# Side-chain replacements in a minibinder against a bacterial nucleoside deaminase

A lone phenylalanine on the first helix of this bacterial nucleoside deaminase lay amid a site of alanines, aliphatic strand residues and charged side chains. The starting design was an 85-residue helical minibinder directed at that surface. All structures and changes in binding described here were computed, and none was checked by experiment.

Target sequence: MNTLLHTPEEFMRAAIAAARNSVTRAAGGPFGACIVRDGQILSVSSNHVLANHDPTAHAEVMAIRRACDKLRYHLLEGAEIYSTTEPCPMCFASIHWARCKRIYYGTSIADVDALGFNEMSLSNFQMRELGGSPVEIVPDFLRDECLELLNFWSGLESRRTY

Starting binder: MSKLSKDDFVTMIKLIELIENESFKKKLLKLVKQFHSSGDEESAEKAKEEIKELMAEVVAEEGDDSPDMLEDIKDIIVSLFDSRQ

Predicted starting complex, target first:
């Protein structure tokens, strides 16, 4: 039997690797995202806010754009998104519009706000409840490894908040 | 001396799955597996250079659909090799 075991942890680690690469190259903040459907990666991305001079170029938005470009379609029904940090309200709305089934995230908006980013403090649970979104939310997923990513970034002399 | 971590090896395998051309995918998997079994720095550096060259071909063949993502995949894989130290 030729069965590859594809675990959620593996997908989150791909998101982490993208973020570490981007941070090392000073392309953006310490954020990564990986979109998966039917056990197959559709896209992986990091934050491109600094590199693209685009305040909306968050890891989740970039990952959605890349996945949709790959599929040549505007919806990601049945897809899951693995985000190293809880999606901000913009990214949550984008995930909802894309019709992703589920969000996994490691660290929270609060963790990132403590680092000096200009966060809009509205949780994914609040967005879901107030907005009536069917998106499933899995918080604190691989949190320790995602927290390591934030700690790695915090130690860089080249780091910039936005 | 030091090897790719199991997690880094699995991450490379997952990223290679984003490549559409099966011939390129098989070649990349072979190189990553050869590197993973290698124990010396010279073999690791050679594998890294071969992966860079092969990924440039992948970008040339497949880049019309996802050019930035394929370039990122190349850079991520190379950085995972560098973290072996």
């Amino acid at each position: 039997m030729n069965t590859l075991l594809h675990t959620p942890e593996e997908f989150m680690r791909a998101a982490i690797a993208a973020a570490r690469n981007s941070v090392t190259r000073a392309a953006g903040g310490p954020f990564g995202a990986c979109i998966v459907r039917d056990g197959q990666i559709l896209s992986v991305s990091s934050n491109h806010v600094l590199a693209n001079h685009d305040p909306t170029a968050h890891a989740e938005v970039m990952a959605i754009r890349r996945a949709c470009d790959k599929l040549r379609y505007h919806l990601l029904e049945g897809a899951e998104i693995y985000s190293t940090t809880e999606p901000c309200p913009m990214c949550f709305a984008s995930i909802h519009w894309a019709r992703c089934k589920r969000i996994y995230y490691g660290t929270s908006i609060a963790d990132v706000d403590a680092l000096g980013f200009n966060e809009m403090s509205l949780s994914n649970f609040q967005m879901r409840e107030l907005g009536g979104s069917p998106v499933e939310i899995v918080p604190d997923f691989l949190r320790d490894e995602c927290l390591e990513l934030l700690n790695f970034w915090s130690g860089l002399e080249s780091r910039r908040t936005y | 001396m030091s090897k790719l971590s199991k997690d880094d090896f699995v991450t490379m395998i997952k990223l290679i799955e984003l490549i559409e051309n099966e011939s390129f995918k098989k070649k990349l998997l072979k190189l990553v597996k050869q590197f993973h079994s290698s124990g010396d720095e010279e073999s690791a550096e050679k594998a890294k250079e071969e992966i860079k060259e092969l990924m440039a071909e992948v970008v040339a063949e497949e880049g019309d659909d996802s050019p930035d993502m394929l370039e990122d995949i190349k850079d991520i894989i190379v950085s995972l090799f560098d973290s072996r130290q």

Binder helix 1 faced target Glu10, Phe11, Arg13 and Ala14, the loop residue His6 and the strand from Ile41 to Val44. Binder helix 4 faced target Ala17, Ala18, Asn21, Arg25, Ser43 and Arg66. Each candidate carried three replacements in the parent sequence, meaning the best design up to that point.

## 1. D7N, T11V and D75L

This candidate's predicted binding underperformed that of the parent sequence. Binder Asp7 and Asp75 had formed salt bridges with target Arg13 and Arg25, while binder Thr11 had rested on target Ala14. Removing both charges together may have been costly, but the candidate had no reliable pose in which to check this.

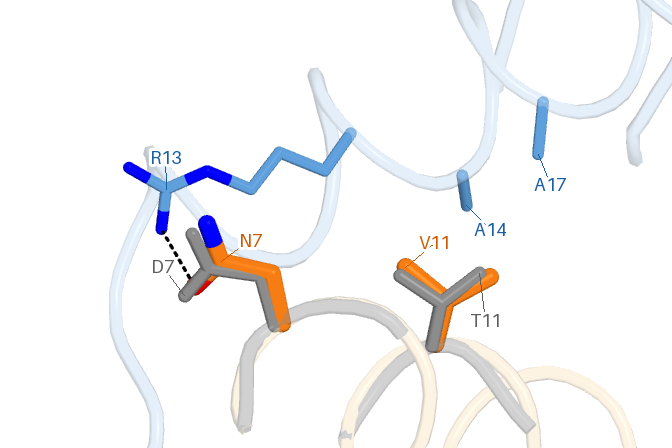
Binder replacements T11V and D7N beside target Arg13, Ala14 and Ala17, with old side chains gray, new ones orange and target residues blue. In every panel, a dashed line is a polar contact in that particular model; the text counts only contacts that most of the models share.

## 2. L15D, D68N and D72S

These replacements brought a large loss in predicted affinity, and the binding mode became uncertain. Binder Leu15 had packed on target Val44, a nonpolar partner that offers a carboxylate nothing in exchange for its lost water. The other replacements removed acids near target Arg66, which had paired with binder Asp72 and grazed binder Asp68.

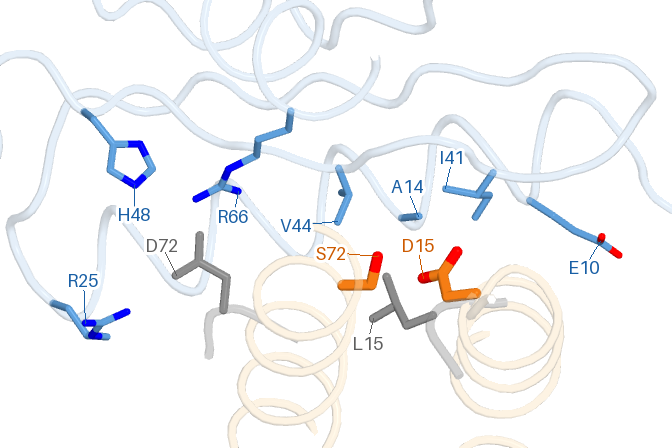
D72S and L15D, overlaid on the parent's pose, with target Val44, His48 and Arg66.

## 3. E17R, D65E and D75N

The candidate behaved in the model as a severely compromised binder and could not be placed dependably. Binder Glu17 and Asp65 had only brushed target His6 and Asp69, respectively. Asparagine at binder position 75 could not preserve the salt bridge to target Arg25, although its share of the loss was unknown.

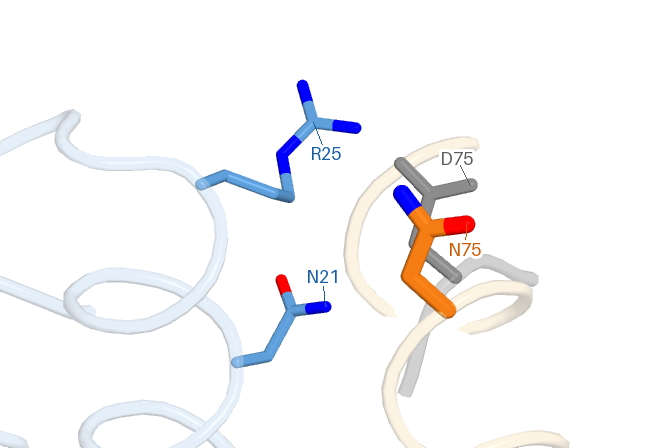
D75N beside target Asn21 and Arg25.

## 4. D7E, D68G and M69L

With these replacements in place, predicted binding fell sharply and no clear pose emerged. D7E kept the charge facing target Arg13 but lengthened its reach. Binder Met69 had lain against target Ser43 and Arg66, where branched leucine may fit less easily. Glycine at binder position 68 could also have loosened helix 4.

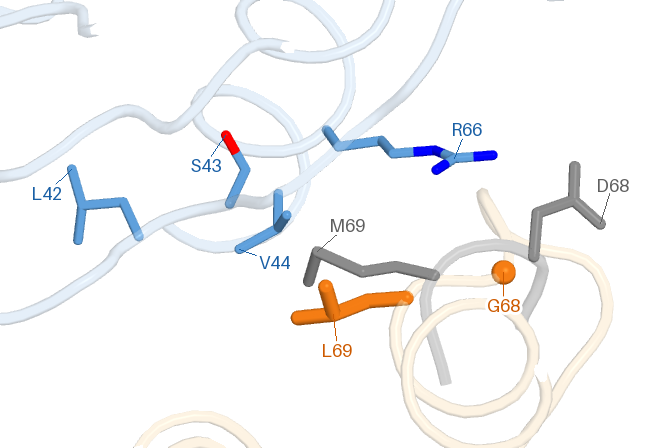
M69L and D68G near target Ser43, Val44 and Arg66.

## 5. L4M, L15Y and M69L

Modelled binding lagged far behind that of the parent sequence, and the arrangement of the complex was unresolved. Binder Leu4, in a loop, had made no lasting target contact. The likelier causes were a bulky tyrosine against target Val44 or, again, the loss of flexible methionine beside target Ser43 and Arg66.

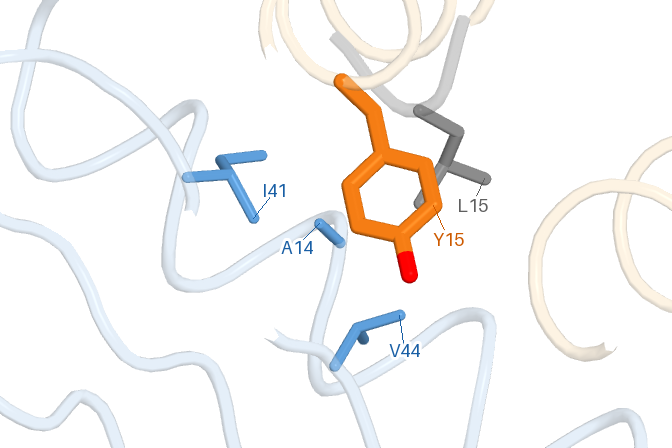
L15Y, superimposed on the parent's pose, with target Ala14, Ile41 and Val44.

## 6. D72E, D75N and I76W

The computed result was a steep loss in affinity, without a trustworthy pose. Binder Ile76 had fitted against target Ala17, Ala18 and Asn21, where an indole ring may have been too large. The candidate also lengthened the acid paired with target Arg66 and neutralized the one paired with target Arg25.

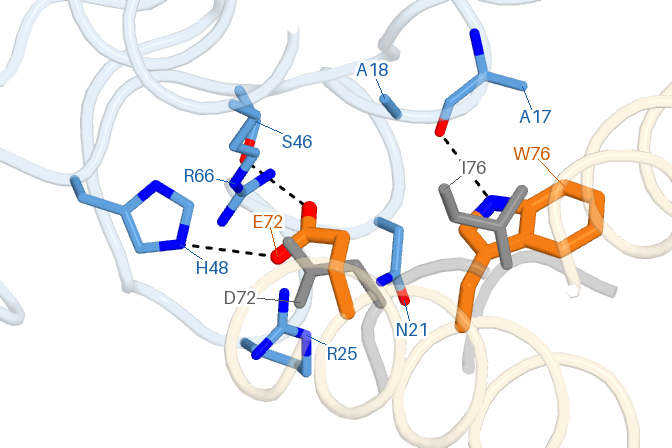
D72E and I76W with target Ala17, Ala18, Asn21 and Arg66.

## 7. L15V, L18Q and D72Y

This candidate was predicted to be a much poorer binder, and its placement remained unclear. Binder Leu15 and Leu18 had covered target Val44, Ile41 and Leu42. Shortening one and making the other polar plausibly weakened that hydrophobic packing, while D72Y removed the charge that had paired with target Arg66.

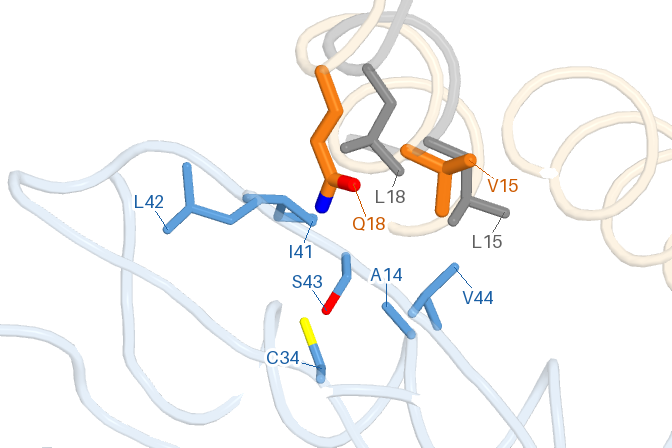
L18Q and L15V, overlaid on the parent's pose, beside target Ile41, Leu42 and Val44.

## 8. K14L, E61A and D75L

With these replacements, predicted binding rose substantially, and the candidate became the parent sequence. Binder Leu14 gave up lysine's hydrogen bond to target His6 and salt bridge to target Glu10, but still packed on both and on target Phe11 and Ile41. Leucine probably suited this partly nonpolar patch because it buried no charge. Binder Glu17 gained a hydrogen bond to target His6.

Binder Leu75 packed on target Arg25 without a salt bridge, and position 61 in helix 3 stayed clear of the target. No replacement was tested alone, though candidate 1 showed that D75L did not guarantee a gain.

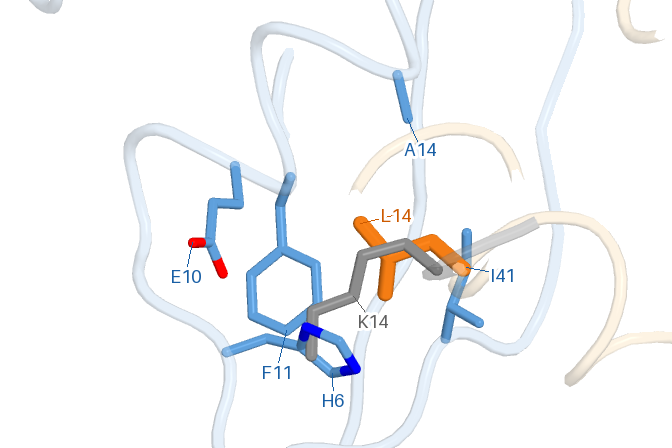
K14L among target His6, Glu10, Phe11, Ala14 and Ile41.

## 9. I13L, L14Y and L18K

Predicted binding fell far short of the new parent sequence, with no well-defined pose. Binder Ile13 had scarcely reached target His6. Tyrosine added bulk and a hydroxyl near target Phe11. Binder Leu18 had packed along target Ile41 to Val44 and shared a backbone hydrogen bond with target Lys70, surroundings that seem ill suited to a positive charge.

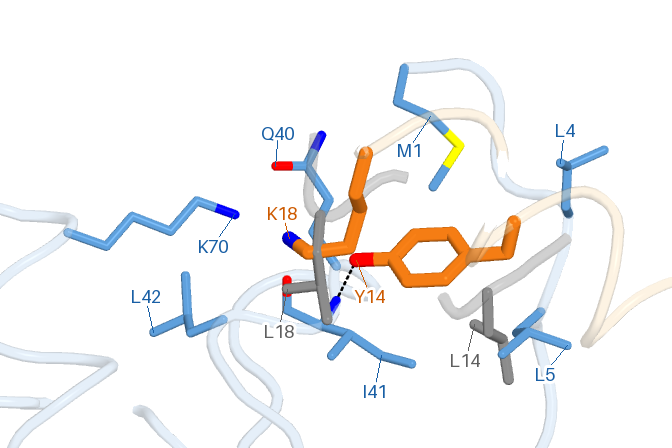
L14Y and L18K with target Ile41, Leu42 and Lys70.

## 10. I13L, E17W and I76L

These replacements gave a large computed loss in affinity and left the pose in doubt. Tryptophan removed the carboxylate through which binder Glu17 had hydrogen-bonded to target His6. The leucine replacements preserved hydrophobicity but moved a branch point, which could have mattered where binder Ile76 met target Ala17 and Ala18.

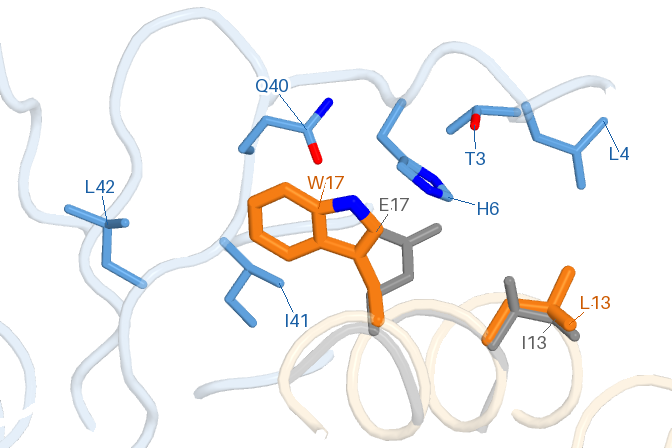
E17W and I13L, superimposed on the parent's pose, near target Leu4, His6 and Ile41.

## 11. L14F, D72Y and L75E

The candidate was modelled as a badly compromised binder with no settled orientation. Binder Asp72 had made both a salt bridge to target Arg66 and a hydrogen bond to target His48, a dual role that tyrosine cannot reproduce. Restoring an acid opposite target Arg25 did not rescue this combination, which also put a ring beside target Phe11.

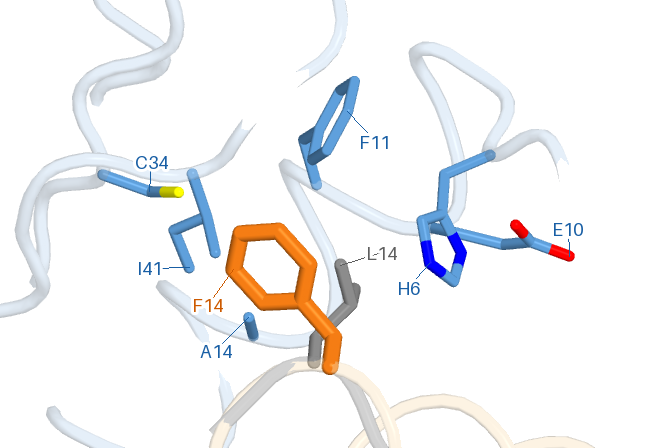
L14F, overlaid on the parent's pose, with target His6, Phe11 and Ile41.

## 12. D7Y, L14R and L29Y

Predicted binding dropped steeply with these replacements. Binder Arg14 formed a salt bridge with target Glu10 and packed on target His6, but no longer on target Phe11 or Ile41. This suggested that an ion pair was a poor exchange for nonpolar packing here. Binder Tyr7 lay on target Arg13 without the former salt bridge, and position 29 in helix 2 remained outside the interface.

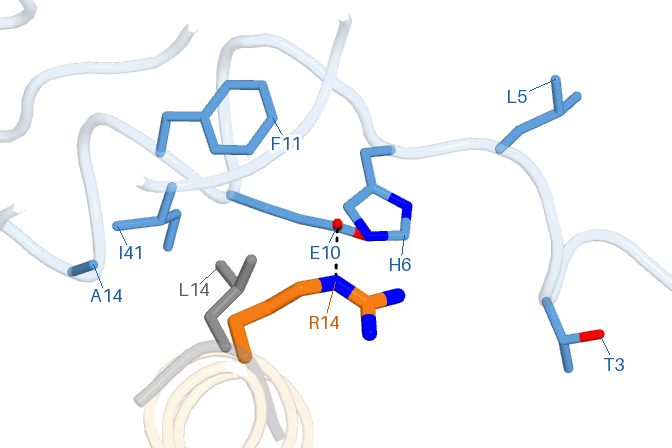
L14R with target His6, Glu10, Phe11 and Ile41.

## 13. D7F, E17L and D68E

This candidate greatly underperformed the parent sequence in predicted binding. Binder Leu17 lost the hydrogen bond to target His6 and only skimmed that residue and target Ile41. Binder Phe7 kept packing, but no ion pair, with target Arg13. Binder Glu68 traded a backbone hydrogen bond with target Arg66 for a salt bridge, while binder Met69 lost contact with target Ser43. The new ion pair apparently did not offset these losses.

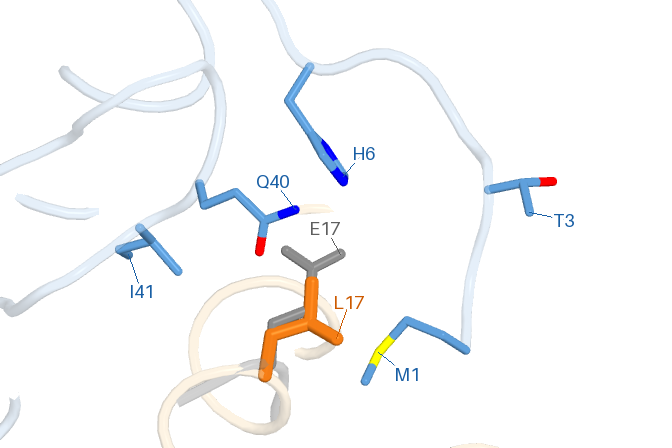
E17L beside target His6, Gln40 and Ile41.

## 14. D7Y, L14Y and M69Q

Predicted affinity suffered a large loss, and no dependable pose was found. Tyrosines replaced the binder's acid at target Arg13 and its leucine at target Phe11, possibly crowding helix 1. Glutamine resembled binder Met69 in length but brought a polar amide to its packing site on target Ser43 and Arg66.

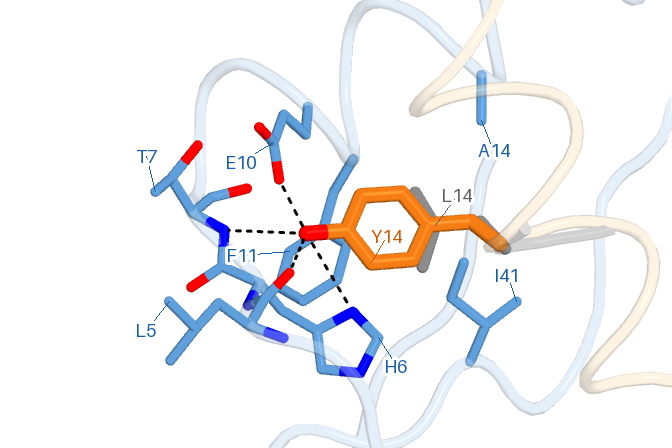
L14Y near target His6, Glu10, Phe11 and Ile41.

## 15. L18R, L29Q and L75F

The candidate behaved computationally as a far weaker binder. Binder Arg18 hydrogen-bonded to the backbone of target Ile41 and Leu42, but lost leucine's packing on target Leu42, Ser43 and Val44. It also pressed against the like-charged target Lys70, so repulsion may have compounded the loss. Binder Phe75 still packed on target Arg25, and binder Gln29 made no steady contact.

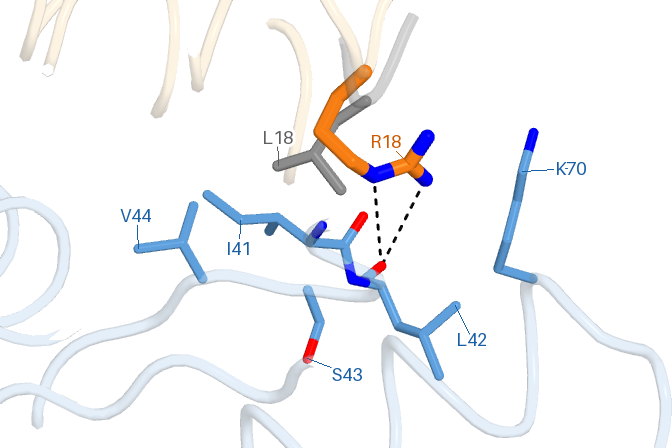
L18R with target Ile41 to Val44 and Lys70.

## 16. T11V, L14F and L29I

With these replacements, predicted binding fell. Binder Phe14 reached target Ala14 and Cys34 and left target Glu10, while binder Val11 added packing on target Arg13. Binder Ile29 stayed off the interface. Elsewhere, binder Asp65 gained a salt bridge to target Arg72, and binder Asp72 lost its hydrogen bond to target His48. These mixed changes did not clearly explain the decline.

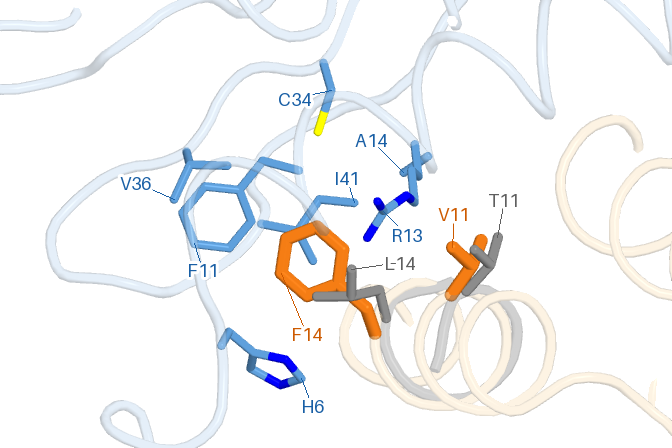
L14F and T11V with target Phe11, Arg13, Ala14 and Cys34.

## 17. L4V, D7N and S79Y

This candidate's predicted binding outperformed that of the parent sequence, and its replacements were retained. Binder Ser79 had hardly reached target Asn21, whereas Tyr79 packed on target Arg20 and Asn21 and hydrogen-bonded to Arg20. A ring tipped with a hydroxyl suits such long, polar neighbors and was a plausible, though not isolated, source of the gain. Binder Asn7 still packed on target Arg13 without a salt bridge, and binder Val4 made no persistent contact.

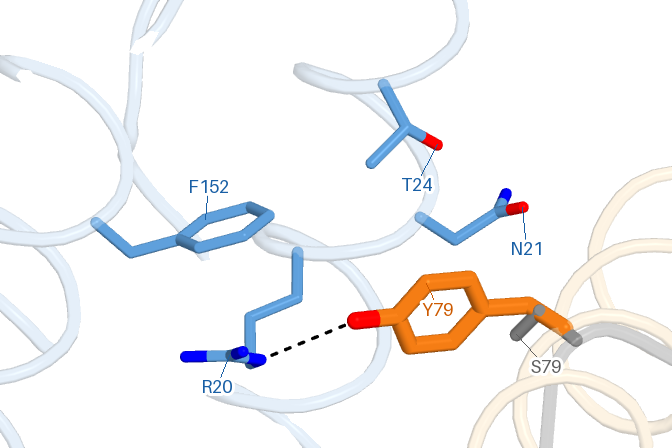
S79Y beside target Arg20, Asn21, Thr24 and Phe152.

## What the predictions favored

Candidate 17 was the best design overall, with a confidently modelled interface and far stronger predicted binding than the start. It carried L4V, D7N, K14L, E61A, D75L and S79Y.

Final binder: MSKVSKNDFVTMILLIELIENESFKKKLLKLVKQFHSSGDEESAEKAKEEIKELMAEVVAAEGDDSPDMLEDIKLIIVYLFDSRQ

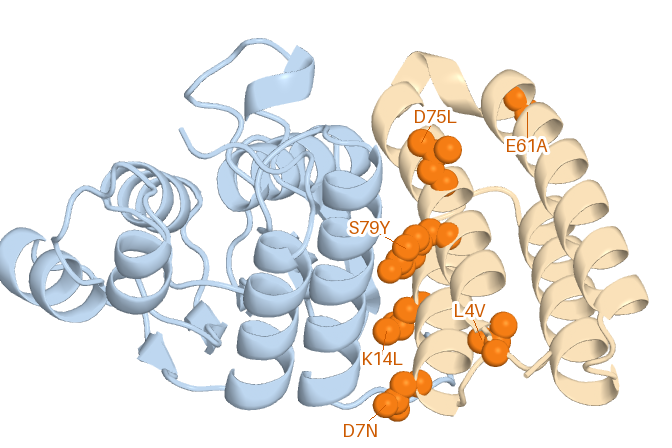
The final complex, with the target pale blue, the binder pale orange and side chains that differ from the start as orange spheres.

Because replacements always came in groups, the preferences at individual positions were inferences. On binder helix 1, the predictions favored leucine at position 14 against target His6, Glu10 and Phe11, and leucines at 15 and 18 along the target strand from Ile41 to Val44. Binder Glu17 supplied a hydrogen bond to target His6.

On binder helix 4, they favored methionine at 69 against target Ser43 and Arg66, aspartate at 72 for target Arg66 and His48, isoleucine at 76 over target Ala17 and Ala18, and tyrosine at 79 on target Arg20 and Asn21. Uncharged binder Asn7 and Leu75 sufficed opposite target Arg13 and Arg25, so not every target arginine needed an acid.

The predictions disfavored candidates with aromatic or positive side chains at binder position 14, charged or polar ones at 15 and 18, or a substitute for binder Glu17 or Asp72. Overall, they favored medium-sized aliphatic side chains on the target's nonpolar patches, with well-placed polar partners around them.